The binder covers a mostly helical patch on a putative acyl-CoA transferase/carnitine dehydratase from Pseudomonadota. Two target helices and an adjoining loop present leucine, alanine, methionine and proline, interspersed with small polar residues and bordered by aspartates.

Target sequence: MASKTEQILQALHSLLKAIPSATVLRNFALPTRIPADGLIILRDGDPGEPEQSLGGVGGCYYQHAVEIEIIVQHGDAAQRQSQFDDLLMTIASALDADSTLNGLIFGMTYGRPAIQLEHEEGAAPLLGGIIELTLDYETSSPIS

Starting minibinder, 63 residues: SNMREIIVGIFQNMAARADDEEFKARVAELLERFQAAETDEEEERVKEELKQALREYFERRRQ

All structures and binding changes described here are computational predictions, not observations.

At the start, the binder's first helix rests I6 on target L15, I10 on target A18, S93 and A94, and F11 on target P20, while binder N13, M14 and R17 gather around target S93. Its third helix brings K51 to target P20, and F58, R61 and R62 to target D86. This is the first working design.

## Variant 1: M3W/N13A

When you put M3W/N13A into the binder, predicted affinity falls sharply. Binder M3 only grazes target S14 and A18, while N13 lies against target S93 and hydrogen-bonds to its backbone. The variant cannot be placed reliably. Tryptophan may crowd the target helix, and alanine cannot make a side-chain hydrogen bond, but their effects cannot be separated.

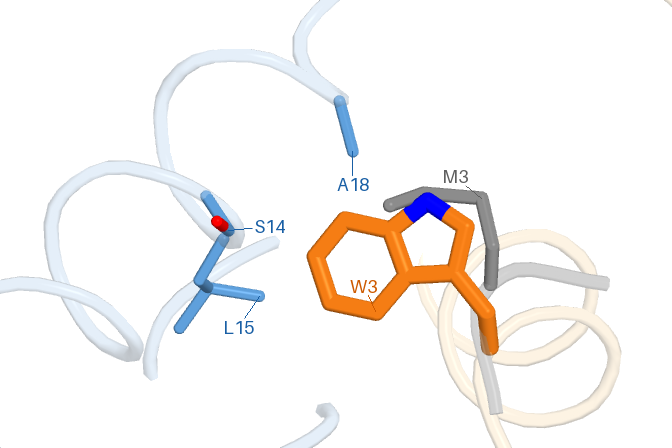
M3W near target S14, L15 and A18, with the old side chain gray, the new one orange and target residues blue. Throughout, dashed lines are the polar contacts of just the one model drawn; some don't hold up in repeat predictions, and the text doesn't count them.

## Variant 2: G9I/N13T

Assessed with G9I/N13T, the binder is predicted to perform like the working design. Both new side chains rest on target A97, which G9 hardly reaches, and binder M3, I6 and I7 gain contact with target A18. However, binder positions 13 and 17 lose their hydrogen bonds to target S93, and R61 loses its salt bridge to target D86. Added packing may offset the polar losses. Neither swap is kept.

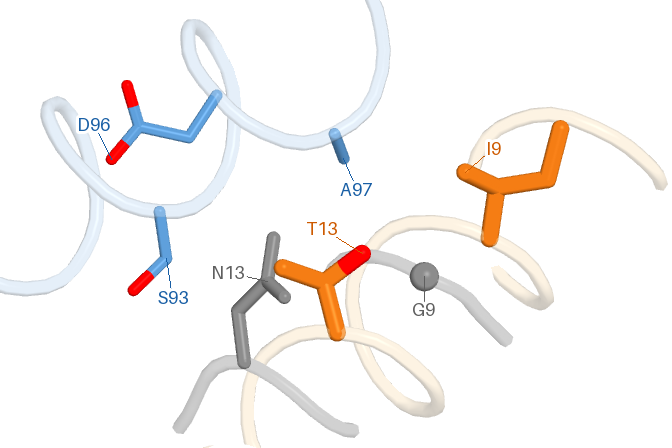
G9I/N13T beside target S93, D96 and A97.

## Variant 3: L54F/R61K

Variant L54F/R61K behaves in the model as a severely compromised binder. Binder L54 originally skims target P20, and R61 pairs with target D86; afterward, no dependable arrangement emerges. Lysine keeps the charge but lacks arginine's reach and broad hydrogen-bonding head, while phenylalanine may not fit the leucine's space. Either could be responsible.

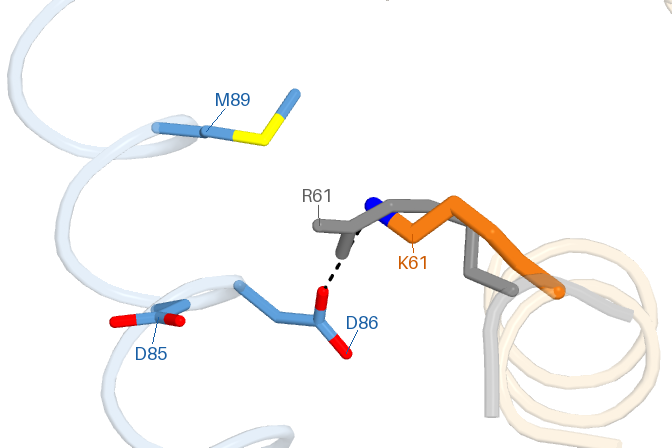
R61K beside target D85, D86 and M89.

## Variant 4: R17L/F58K

If the binder undergoes R17L/F58K, the complex is expected to form far less readily. Leucine cannot reproduce binder R17's hydrogen bond to target S93 or its salt bridge to target D96. Lysine replaces the F58 ring that lies against target D86. Its charge might seem suited to that aspartate, but the pair leaves the binder without a credible placement.

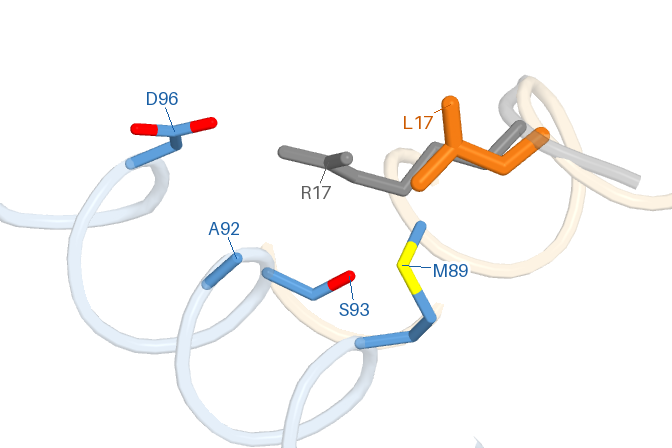
R17L near target M89, A92, S93 and D96.

## Variant 5: F58H

Checked in silico, F58H looks like a major downgrade. Binder F58 leans on target D86, and with histidine there the binding geometry becomes uncertain. This single swap isolates the position: even beside an acidic residue, it appears to need a large nonpolar ring, which the smaller, more polar histidine cannot supply.

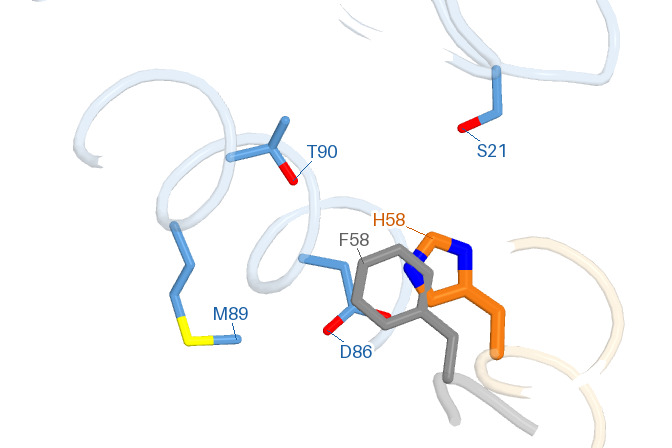
F58H among target S21, D86, M89 and T90.

## Variant 6: F11R/R17I

Putting F11R/R17I into the binder lowers computed affinity steeply. The swaps remove the binder's aromatic contact with target P20 and the arginine that links to target S93 and D96. No trustworthy new contacts can be assigned. Charge is probably a poor match for proline's nonpolar ring, and isoleucine cannot pair with aspartate, so both may contribute.

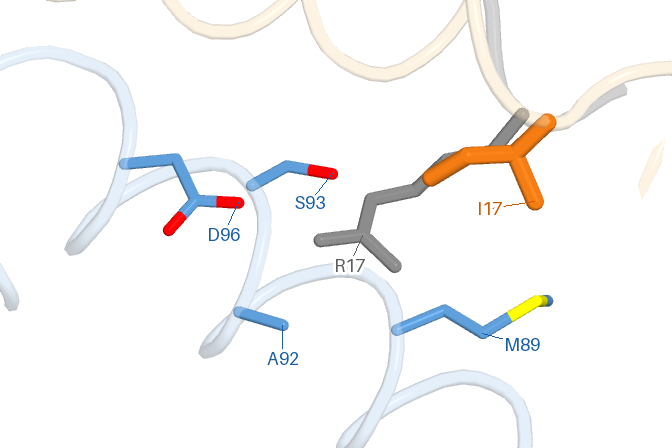
R17I near target S93 and D96, with the variant laid onto the earlier design's pose.

## Variant 7: K51R/L54G

With K51R/L54G, the binder is predicted to underperform the working design by a wide margin. Binder K51 sits against target P20, with L54 just brushing it, and the variant finds no convincing pose. Glycine could destabilize the third helix or leave a cavity, and arginine could fit the proline less well. The cause remains open.

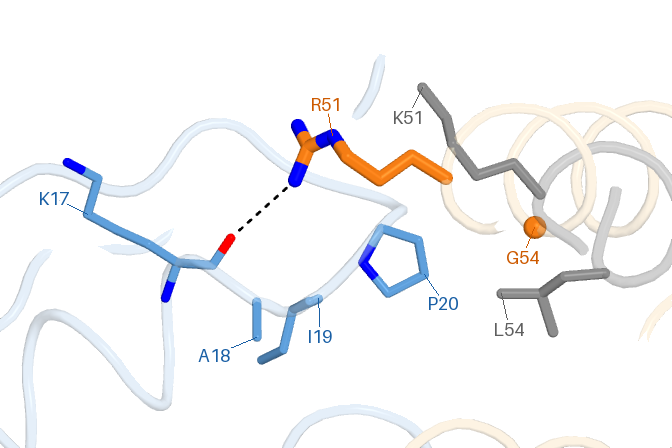
K51R/L54G near target K17, A18, I19 and P20.

## Variant 8: M14Q/F58L

Variant M14Q/F58L is modelled as a much weaker binder. Binder M14 lies across target M89, T90 and S93, and glutamine makes that position more polar. Leucine keeps position 58 nonpolar but gives up the flat ring against target D86. The resulting complex is too uncertain to read. The loss fits a need for F58, although M14Q may share the blame. The starting sequence remains the working design.

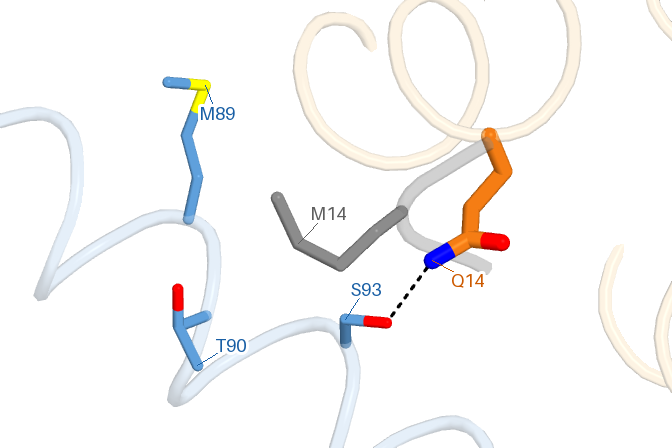
M14Q beside target M89, T90 and S93.

## Variant 9: N13E/K47F

If the binder takes on N13E/K47F, the complex is predicted to form more readily. Binder E13 gives up the backbone hydrogen bond to target S93 but lies along target S93, D96 and A97, despite the like charge on D96. Binder M3 and I6 also settle onto target A18. Position 47 has no steady target contact before or after, so any effect there may be indirect. The contacts do not establish which swap helps. Both enter the working design.

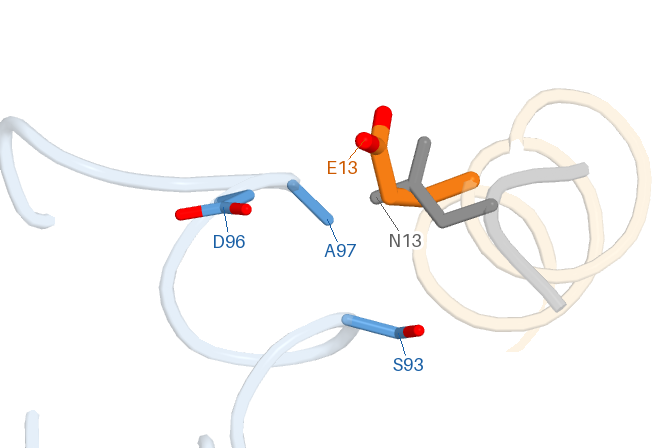
N13E beside target S93, D96 and A97.

## Variant 10: M3V/R61H

In silico, M3V/R61H looks like a large step down. In the working design, binder M3 touches target A18, while R61 forms salt bridges with target D85 and D86 and rests on M89. The variant has no reliable placement. Histidine, shorter and mostly neutral, probably serves the acidic patch poorly, though valine's shorter reach and lower helix preference could also matter.

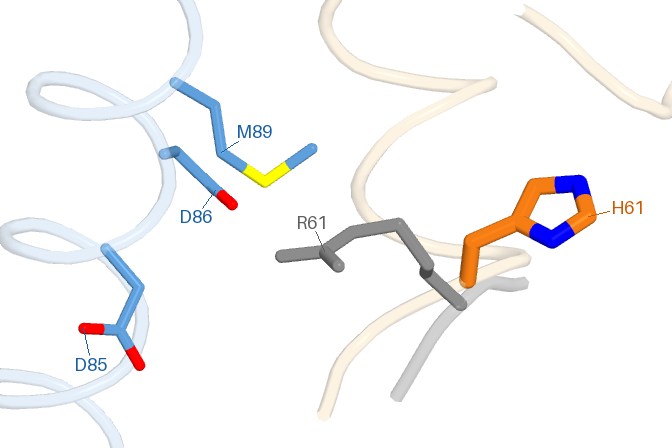
R61H beside target D85, D86 and M89.

## Variant 11: F11D

When you put F11D into the binder, predicted affinity falls. Binder F11 covers target P20, whereas D11 makes no lasting target contact, and the binder adopts a different pose. Aromatic faces pair well with proline rings, so this contact likely helps set the binder's orientation. F11 stays.

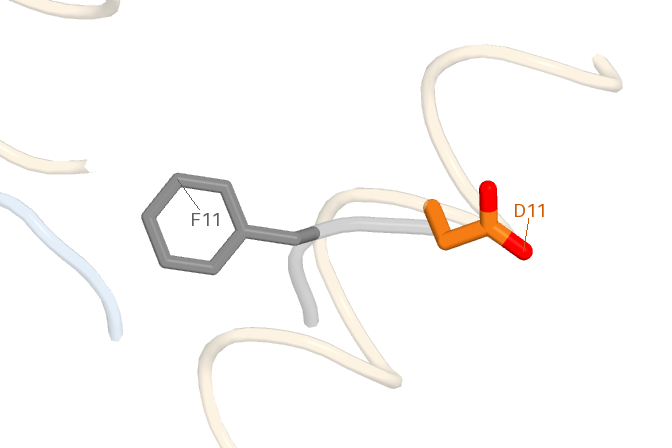
F11D, with the old binder laid onto the new pose and no target residue close enough to draw.

## Variant 12: I6L

Assessed with I6L, the binder far outperforms the working design in the prediction. Binder I6 contacts target L15 and A18; L6 contacts target S14 and L15. Elsewhere, binder M3 reaches target K17, I10 reaches target I19, and F47 now meets target P20. Leucine has the same size as isoleucine but branches farther from the backbone and favors helices, which may let the whole interface seat better. I6L is carried forward.

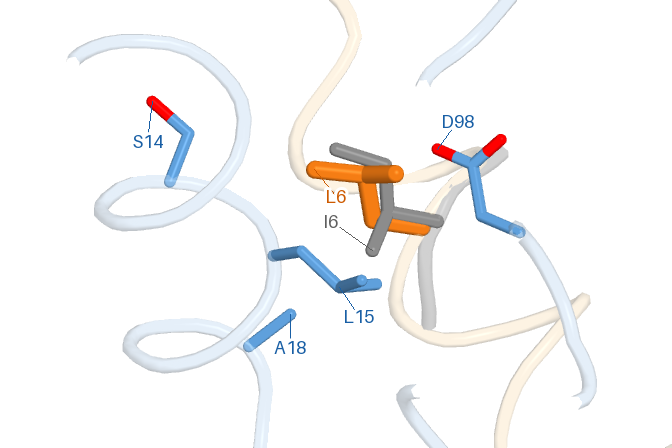
I6L among target S14, L15, A18 and D98.

## Variant 13: R62E

Variant R62E behaves computationally as a badly weakened binder. Binder R62 touches target S82 and forms a salt bridge with target D86. E62 keeps the S82 contact and adds a hydrogen bond there, but puts negative charge beside D86. Binder Y57 gains contact with target M89, while M3, I7 and I10 lose their contacts with target K17, A18 and L15, respectively. Repulsion probably shifts the binder enough to loosen the first helix's fit. R62 stays.

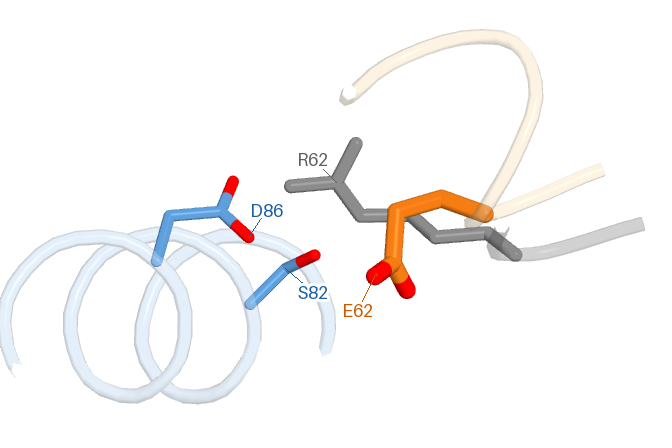
R62E beside target S82 and D86.

## Variant 14: N2R/R17K

If the binder undergoes N2R/R17K, the complex is expected to form more readily. Binder N2 has no steady partner, whereas R2 makes a salt bridge with target D98 and lies against target N102. Binder K17 loses arginine's hydrogen bond to target S93 but keeps the salt bridge to target D96 and presses against it. The added charge pair is a plausible source of the gain, though neither swap is tested alone. Both join the working design.

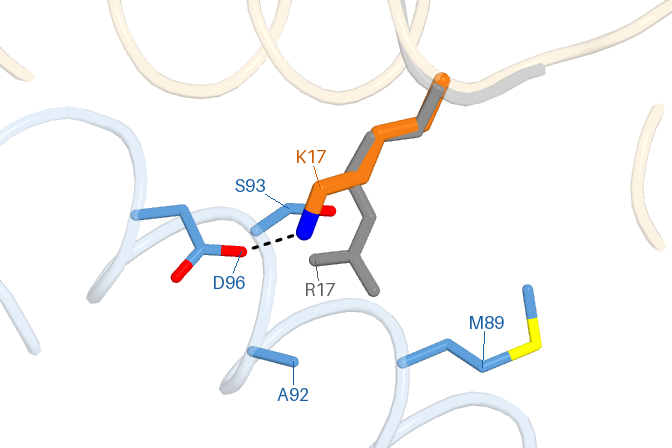
R17K near target M89, A92, S93 and D96.

## Variant 15: E13K/M14Q

Checked in silico, E13K/M14Q looks like a severe downgrade. Binder E13 spans target S93, D96 and A97, while M14 now only brushes target P20, T90 and S93. Lysine would seem to relieve the repulsion with D96, yet the variant cannot be positioned with confidence, and the old contacts do not explain why. M14Q also appears in an earlier large loss, which makes it a suspect without isolating it.

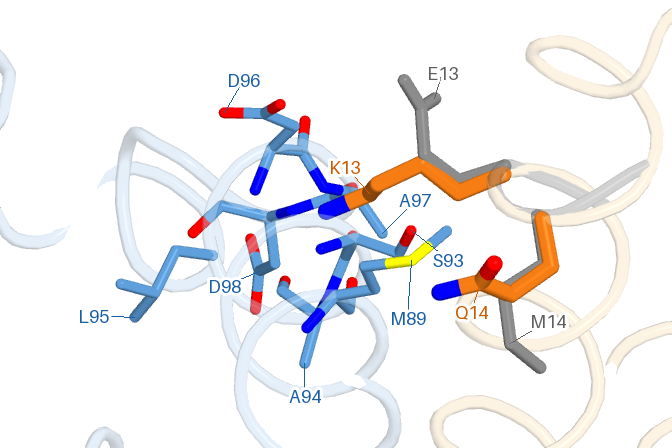
E13K/M14Q near target M89, S93, D96 and A97, with the variant laid onto the earlier design's pose.

## Variant 16: L6F

With L6F in the binder, modelled affinity drops sharply. In the working design, binder L6 nestles against target S14, L15 and A18. F6 keeps S14 and L15 but loses A18, and a salt bridge gained between binder R61 and target D85 does not compensate. Since both isoleucine and phenylalanine fare worse than leucine, this spot seems to select for shape over nonpolar bulk. L6 stays.

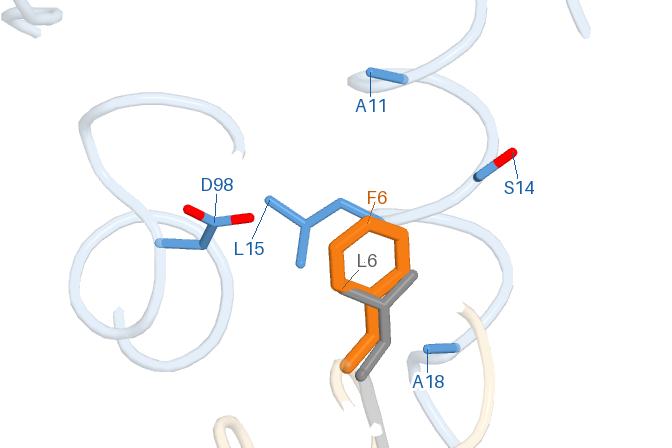
L6F among target A11, S14, L15, A18 and D98.

## The resulting design

The best design is variant 14, which carries N2R/I6L/N13E/R17K/K47F. It is predicted to bind far better than the starting sequence, with a confidently modelled interface.

Final sequence: SRMRELIVGIFQEMAAKADDEEFKARVAELLERFQAAETDEEEERVFEELKQALREYFERRRQ

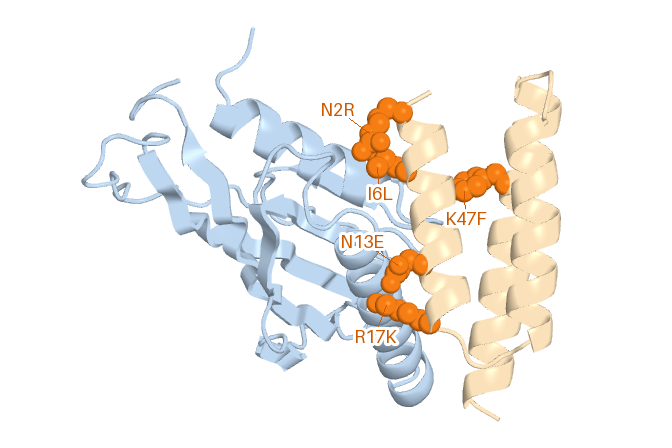
The final complex, with the target pale blue, the binder pale orange and side chains that differ from the start as orange spheres.

The predictions favor a closely fitted nonpolar center. On the binder's first helix, that means leucine at 6 against target S14, L15 and A18, supported by M3, I7 and I10 around target A18. Binder F11 covers target P20, joined by F47 and K51, and F58 supplies a nonpolar ring against target D86 and M89.

Around that center, they favor long, positive binder side chains facing the target's aspartates: R2 at D98, K17 at D96 and R62 at D86, with R61 nearby on target M89. Binder E13 is the exception, accommodated beside target D96 as it lies along the helix. The evidence is most direct for binder positions 6, 11, 58 and 62, each changed alone.

The predictions argue against isoleucine or phenylalanine at binder position 6, aspartate at 11, histidine at 58 and negative charge at 62. Paired swaps also suggest, less firmly, avoiding glutamine at 14, nonpolar residues at 17, and replacements for M3, L54 or R61.